# An antibody Fv against a DUF7660 protein, residue by residue

Our starting design was an antibody Fv that sat across helices and loops of its target, a DUF7660 domain-containing protein from Bacillota.

The target sequence, possibly a single domain: MKNEDLFELVNKVEDEDDFLDFINELSEDRIKSLQKKSSEDWENDTIEDFFERAHEWGVASKEGLRYYEKPQNPWKRCAQILYMGKIYE

The starting design: VH: QVQLVQSGAEVKKPGSSVKVSCKASGGNFRFFAISWVRQAPGQGLEYLGYILPVFLTTNYNEKFKGRVTITADKSTSTAYMELSSLRSEDTAVYYCARQAVTRHAWGNGLDVWGQGTMVTVSS VL: DVVMTQSPLSLPVTLGQPASISCRSSQSLVDSKGDNYLNWFQQRPGQSPRRLIYKASNRSSGVPDRFSGSGSGTDFTLKISRVEAEDVGVYYCMQGLERQATFGQGTKLEIK

The two are predicted to dock like this:
């Protein structure tokens, strides 16, 4: 089974087990990135940048954004924040 | 450079549906908020709704009352707009347009437009 | 829905002279950070719209400096300092503050 795209996985998060699976896949994706084998580039290459961008997007989107509706499911919301830690530039 | 290329013209009968595609090239499709806008012959621009592919979130103009469905396929970098229960008043050119939603692009709306797709609804 | 009202709807202009288009919104377009979510578009005959101005006053890349936008809140203006033949077309304002964007009626600019 090919490793599922993090994009697809973040959109499928519905409960705690899905969220934990997402965190695992995010970790594996970082490992692949360090080996230059990741299918999707990390825009934020340090632990510090990852958390800074996740926090920045999380704060900016707390009341929603144009084009973004905050999900009512907190597990999905948290997964989205972590995903933005990787890709939010 | 970012480009949006739309599917070809369509002629439809009242009561049927149409699905228009919008294929993006260049840039990161996940962060393209894709909006759909239409223009009836000789008329102004009318906003239909959008999709944000990174989270597949959508919003639709309430005027259309569930007749519009907007979807996206990341694997082909393509957005789609489907309009159902077509009426003669739906005859128009349908455009897709994007706004990048990166941290530096918020508020810079609809900077890239597709070429338009003529949809003609006639009995 | 935020209603956008343009005036004039028809604008014949002598080549080389200035032109001015007004746009009024039914509610303020200022966000909590002070940005005005008002865009201007140009649509030349037979073409797709092209963004000219975003956030009320910022010119898009490649747009000549004879185009300028101004205004805040509910009242906005697009100015062309010296109209050229290539400026013929329809100009639209658009609010981008609400999730459902809305456009003005359009202003048709023609050379006299």
């Amino acid at each position: 089974m090919k490793n599922e795209d993090l994009f697809e996985l973040v959109n499928k998060v519905e409960d705690e087990d899905d969220f934990l699976d997402f965190i695992n896949e995010l970790s594996e994706d970082r490992i692949k990135s360090l080996q230059k084998k990741s299918s999707e580039d990390w825009e934020n290459d340090t632990i510090e940048d990852f958390f800074e961008r996740a926090h920045e997007w999380g704060v900016a989107s707390k009341e929603g954004l144009r084009y973004y509706e905050k999900p009512q499911n907190p597990w999905k919301r948290c997964a989205q924040i972590l995903y933005m830690g990787k890709i939010y530039e | 450079q970012v480009q949006l290329v739309q599917s070809g013209a369509e002629v439809k009968k009242p009561g049927s549906s149409v699905k228009v595609s919008c294929k993006a090239s260049g840039g990161n499709f996940r962060f393209f908020a894709i909006s759909w806008v239409r223009q009836a012959p000789g008329q102004g621009l009318e906003y239909l709704g959008y999709i944000l592919p990174v989270f597949l979130t959508t919003n639709y103009n309430e005027k259309f009352k569930g007749r519009v469905t907007i979807t996206a396929d990341k694997s082909t970098s393509t957005a789609y707009m489907e309009l159902s229960s077509l009426r003669s008043e739906d005859t128009a050119v349908y455009y897709c347009a994007r706004q990048a939603v990166t941290r530096h692009a918020w508020g810079n709306g609809l900077d890239v437009w597709g070429q338009g797709t003529m949809v003609t609804v006639s009995s | 829905d935020v209603v956008m009202t343009q005036s004039p709807l028809s604008l014949p202009v002598t080549l080389g002279q200035p032109a001015s288009i007004s746009c009024r919104s039914s509610q303020s377009l200022v966000d909590s950070k002070g940005d005005n979510y008002l865009n201007w578009f140009q649509q030349r005959p037979g073409q797709s719209p092209r963004r000219l101005i975003y956030k009320a006053s910022n010119r898009s890349s490649g747009v000549p400096d004879r185009f300028s936008g101004s205004g805040s809140g509910t009242d906005f203006t697009l100015k062309i300092s010296r109209v050229e033949a290539e400026d013929v077309g329809v100009y639209y304002c658009m609010q981008g503050l609400e999730r459902q964007a809305t456009f003005g009626q359009g202003t048709k600019l023609e050379i006299k």

Every structure, and every verdict on whether binding rose, fell or held, was computed rather than measured. I'll mark antibody residues HC or LC for heavy or light chain, numbered sequentially along each. Unmarked residues belong to the target.

At the outset, HC F55 lay against the target's V10, W57, Y68, Q80 and M84, while several heavy-chain side chains gathered around Y67. HC R30, HC K74 and HC R103 formed salt bridges with E40, D5 and E56, respectively. The light chain met the target loop running from L65 to E69.

## The heavy-chain loops and the light-chain edge

Round 1 combined HC L52Y with HC R103H, and on that pairing, predicted binding suffered badly. The leucine had rested on Y67, and the arginine had paired with E56 while lying against Y88 and E89. Histidine is shorter and mostly neutral, so it may have given up that salt bridge, but the variant could not be placed reliably. The start remained the running best.

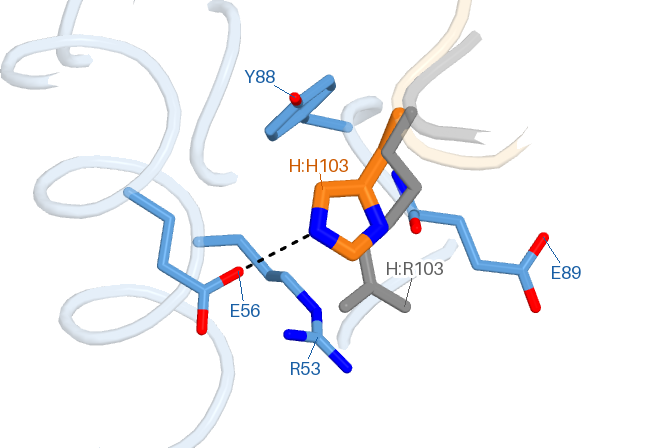
HC R103H near target R53, E56, Y88 and E89, with the old side chain gray, the new one orange and target residues blue. The close-ups each come from a single predicted structure, whose polar contacts are dashed; the text follows the consensus of the predictions, so the two can differ.

Relative to the running best, round 2's HC F55P with LC E98L was predicted to bind far worse. No trustworthy pose emerged. Proline could hardly cover the surface around W57 and M84 as the phenyl ring had. LC E98 had held R66 through a backbone hydrogen bond, so I suspect the ring was the greater loss.

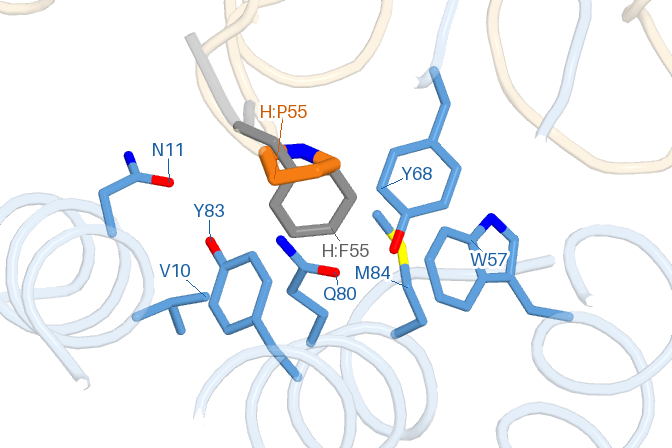
HC F55P among target V10, W57, Y68, Q80 and M84.

Basically, HC F55S with HC R103W, in round 3, pushed predicted binding sharply downward. One replacement swapped the hydrophobic ring for a small polar group, and the other removed the charge facing E56. Either could explain why the complex had no dependable arrangement.

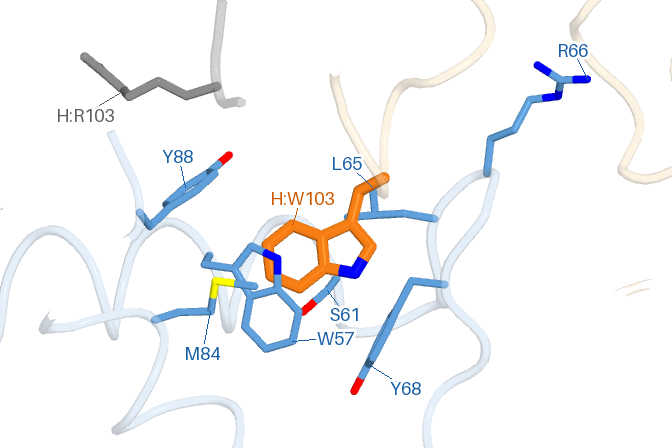
HC R103W, with the variant laid onto the earlier design's pose, and target W57, L65, Y68 and Y88.

Round 4's variant, HC R103W with LC R99D, had much lower computed affinity than the running best. LC R99 had hydrogen-bonded to the backbone of L65 and Y68 and leaned on E69, which an aspartate might repel. The pose was uncertain, though, and E56 had again lost its arginine partner.

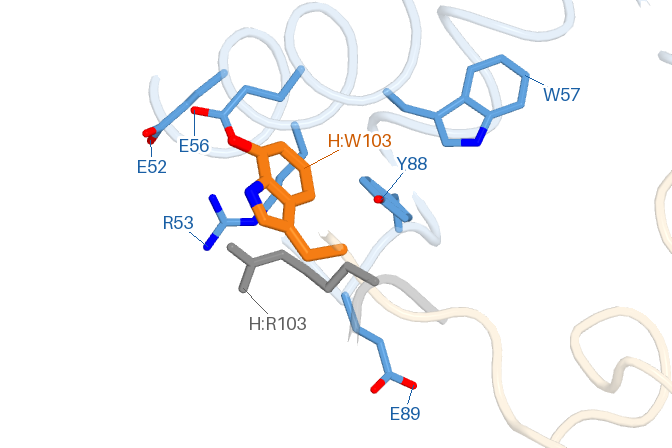
HC R103W beside target R53, E56, W57, Y88 and E89.

## Around target L65 and Y68

As for round 5's HC F31L with HC W106L, predicted binding improved, and this became the running best. HC L31 kept the contacts with M84 and I87 and added E89. HC L106 stayed on L65 but gave up the tryptophan's packing on Y67. Elsewhere, HC L52 reached Y68, HC Y47 hydrogen-bonded to R66, and HC R103 made a backbone-to-backbone bond with E89, although LC E98 released R66. Perhaps the smaller side chains let the loops settle better. Neither was tested alone.

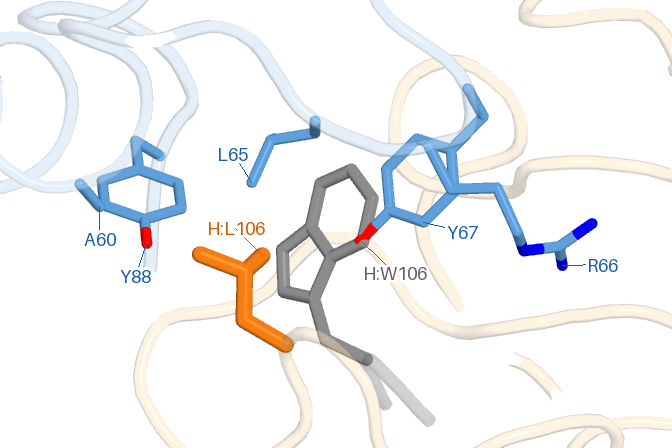
HC W106L near target A60, L65, R66, Y67 and Y88.

Against that new running best, HC L106I with LC R99E, in round 6, was expected to bind far worse. By then LC R99 had a salt bridge with E69, so glutamate would have set acid against acid. That seems a likelier cause than reshaping the leucine on L65, but there was no reliable structure to check.

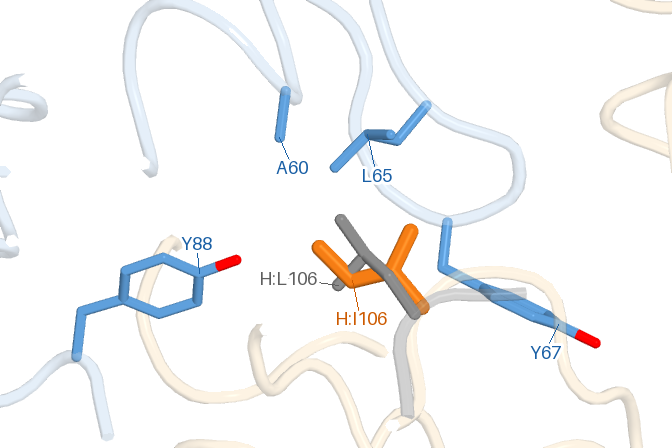
HC L106I near target A60, L65, Y67 and Y88.

In round 7, HC P53V with HC T57M pushed predicted binding strongly upward, and both were carried forward. HC M57 traded the threonine's hydrogen bond to the Y67 backbone for packing against Y68, a natural partner for a flexible, nonpolar side chain. HC V53 only grazed F7, as the proline had, though it may have relaxed the loop. HC R30 also regained a contact with F7 that had lapsed in round 5.

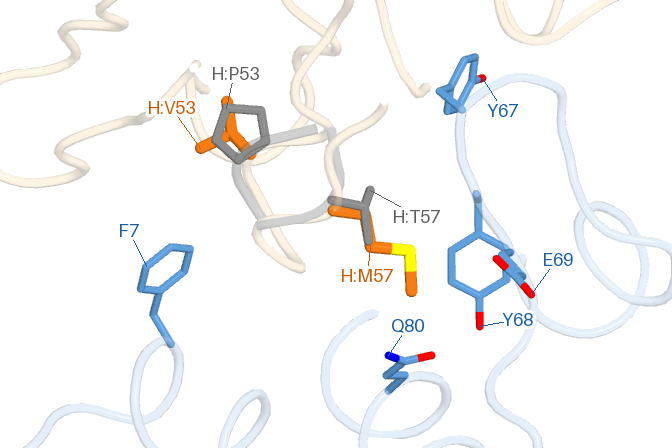
HC T57M and HC P53V with target F7, Y67, Y68 and E69.

Round 8's variant, HC L56V with HC L106F, showed lower modelled affinity than the running best. The valine still touched F7, and the phenylalanine packed against L65, which the leucine by then only brushed. Those local contacts don't explain the drop, although HC Y47 lost its hydrogen bond to R66 and HC R103 lost one to the E89 backbone.

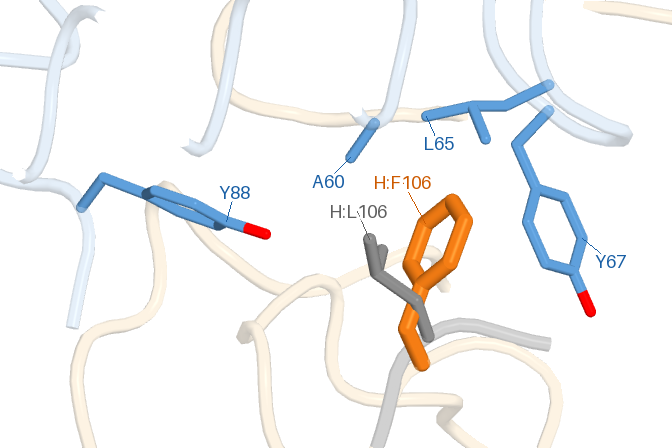
HC L106F beside target A60, L65, Y67 and Y88.

## Facing target R66 and Y67

When it came to HC L110I with LC L97F, in round 9, predicted binding suffered. Both leucines had merely skimmed R66. The phenylalanine did likewise, and the isoleucine made no consistent contact. With so little changing directly at the target, the cost may have lain in how the antibody's own loops packed.

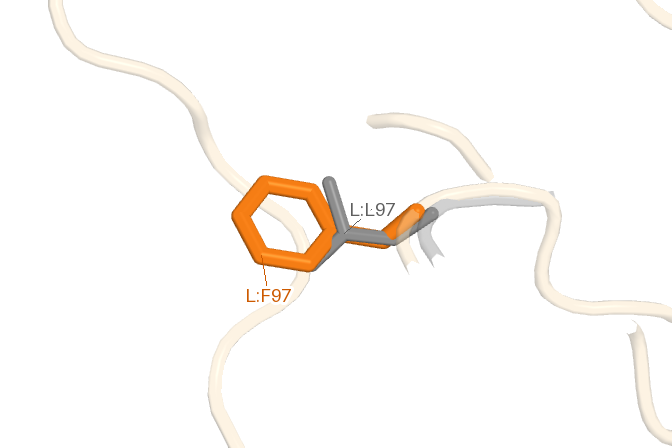
LC L97F, with no target residue close enough to be drawn.

Compared with the running best, round 10's HC L52D with HC Q99E was predicted to bind worse. HC E99 turned the glutamine's hydrogen bond with R66 into a salt bridge and hydrogen-bonded to Y67, which looked favorable. But HC D52 kept only Y67, where leucine had covered Y68 too. Putting a charge against those aromatic rings may have outweighed the gain.

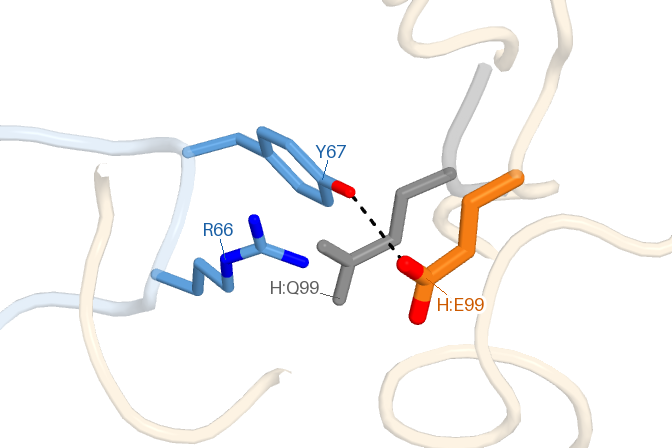
HC Q99E with target R66 and Y67.

## The target surface around Y83 and M84

Put simply, round 11's HC L31Y with HC V54N drove computed binding far down. HC Y31 hydrogen-bonded to the I87 backbone but left M84. HC N54 lost both the valine's packing on Y83 and its backbone bond to N11. This largely hydrophobic patch seemed to prefer compact, nonpolar partners.

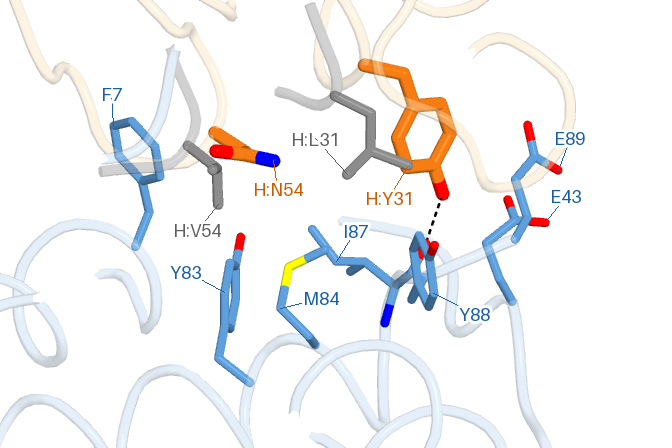
HC L31Y and HC V54N with target F7, Y83, M84, I87 and E89.

For round 12's variant, carrying HC L31D, HC A100T and HC G107Y, predicted affinity was far below the running best. HC D31 abandoned M84 and I87 and brought a negative charge close to E89, plausibly a double penalty. The alanine and glycine had only grazed Y67. In their place, HC T100 found no steady partner, while HC Y107 lay against R66.

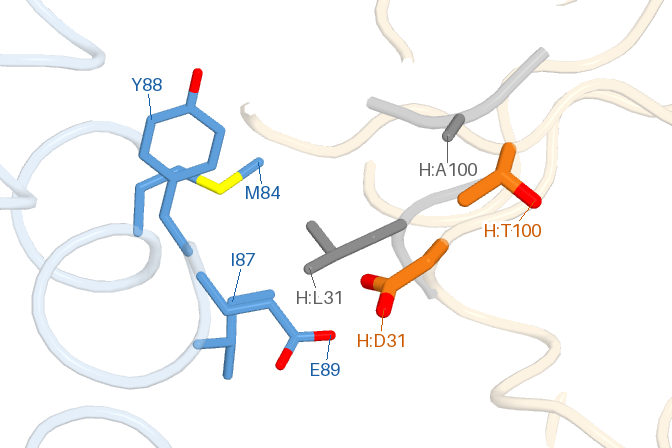
HC L31D and HC A100T with target M84, I87, Y88 and E89.

With HC V54W, HC Q99I and LC R99E, in round 13, modelled binding suffered heavily. No convincing pose was found, so we can only infer why. Tryptophan may have crowded the valine's place on Y83, isoleucine could not keep the glutamine's hydrogen bond to R66, and glutamate again replaced the positive partner of E69.

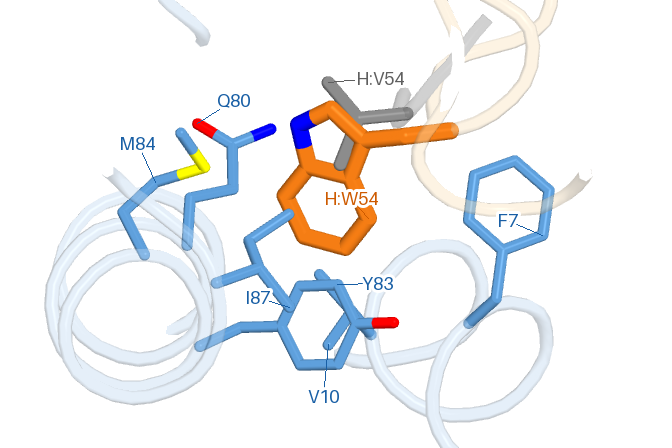
HC V54W among target F7, V10, Q80, Y83, M84 and I87.

## CDR-H2 and its neighbors

Relative to the running best, still the round 7 design, round 14's HC F55S, HC L56F and LC G96D were expected to bind far worse. HC S55 scarcely reached N11, and the ring's contacts with W57, Y68, Q80 and M84 were gone. HC F56 stayed on F7, and LC D96 engaged R66 more closely than glycine had. That left the missing ring as the main suspect, in line with rounds 2 and 3.

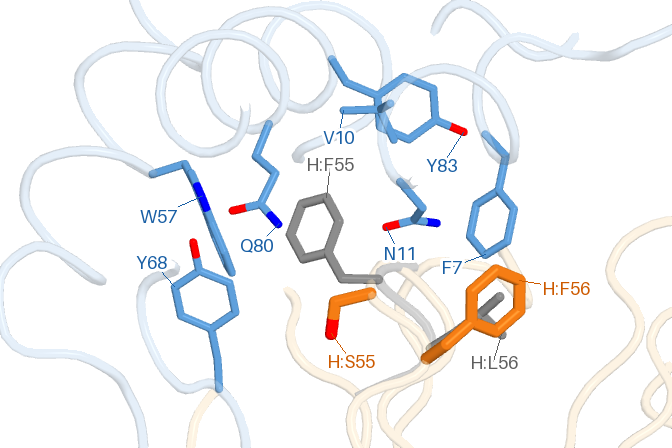
HC F55S and HC L56F with target F7, N11, W57, Y68 and Q80.

Basically, round 15's HC Y50F with HC L52I sent predicted binding steeply downward. Without the hydroxyl, HC F50 lay against R66 and Y67 but no longer hydrogen-bonded to the R66 backbone. HC I52 kept Y67 and lost Y68, and HC Y47 let go of R66. Even conservative replacements, it seemed, could upset the fit to this loop.

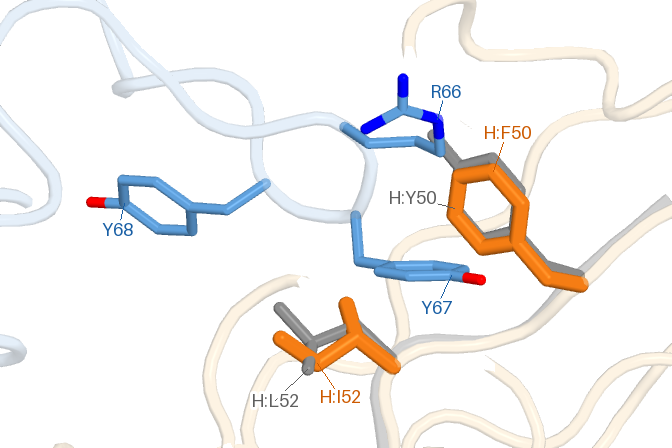
HC Y50F and HC L52I beside target R66, Y67 and Y68.

Round 16's variant, HC N28R with HC L52V, had much lower computed affinity than the running best. Where the asparagine had hardly met the target, HC R28 formed a salt bridge with E43 and a hydrogen bond to the D41 backbone. Yet HC V52 lost Y68, just as aspartate and isoleucine had, suggesting that leucine's shape mattered there.

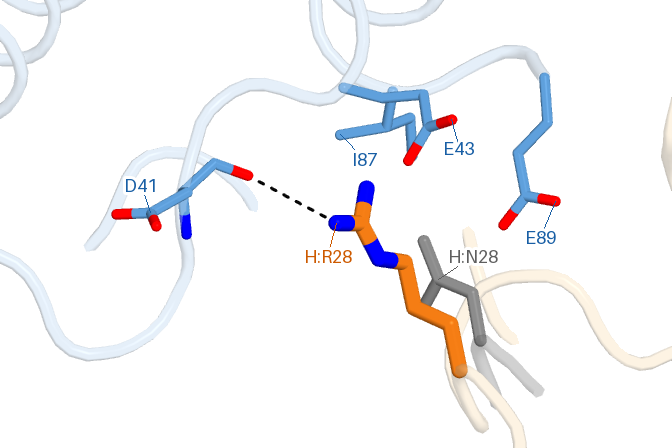
HC N28R near target D41, E43, I87 and E89.

On round 17's combination of HC M57N, HC Q99E and LC G96T, predicted binding improved, and all three were kept. HC N57 exchanged packing on Y68 for contact with E69 and a hydrogen bond to its backbone. HC E99 stayed against Y67 and hydrogen-bonded to it instead of R66. LC T96 rested on R66, which glycine had barely reached. LC R99 did lose its salt bridge with E69. HC Q99E had also appeared in round 10, which points toward HC L52D as the trouble there, without proving that the glutamate helped here.

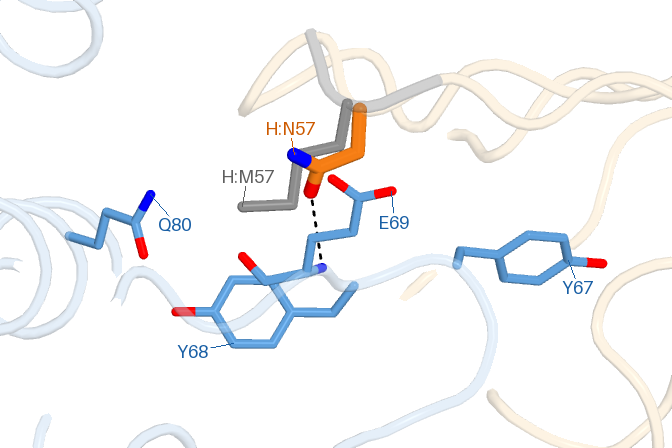
HC M57N with target Y67, Y68, E69 and Q80.

## The interface as a whole

The round 17 design was the best overall, predicted to bind far better than the start. It carried HC F31L, HC P53V, HC T57N, HC Q99E, HC W106L and LC G96T.

Its sequence: VH: QVQLVQSGAEVKKPGSSVKVSCKASGGNFRLFAISWVRQAPGQGLEYLGYILVVFLNTNYNEKFKGRVTITADKSTSTAYMELSSLRSEDTAVYYCAREAVTRHALGNGLDVWGQGTMVTVSS VL: DVVMTQSPLSLPVTLGQPASISCRSSQSLVDSKGDNYLNWFQQRPGQSPRRLIYKASNRSSGVPDRFSGSGSGTDFTLKISRVEAEDVGVYYCMQTLERQATFGQGTKLEIK

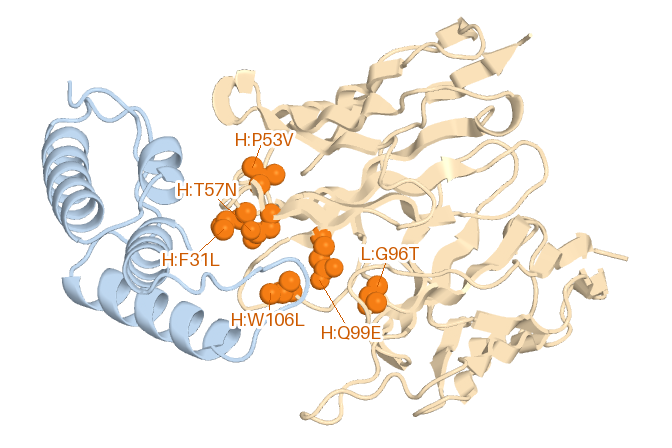
The whole final complex, with the target pale blue, the binder pale orange and side chains that differ from the start as orange spheres.

So what did this target want? Replacements always came in groups, so each preference is an inference. The predictions favored a hydrophobic center: HC F55 against W57, Y68 and M84, HC L52 spanning Y67 and Y68, a compact HC V54 on Y83, and HC L31 on M84 and I87. Beside L65, they leaned toward HC L106 over an aromatic ring.

Around that center they favored polar partners: HC R103 paired with E56, HC Y50 with its hydroxyl intact, and LC R99 and HC N57 hydrogen-bonded to the backbone of the target loop. HC E99 on Y67 and LC T96 on R66 accompanied the best result. HC R30 and HC K74 kept their salt bridges but were never varied.

The predictions argued against removing the ring of HC F55 or the charge of HC R103, reshaping HC L52, making HC V54 polar or bulky, and putting acids in place of HC L31 or LC R99, next to the target's own glutamates.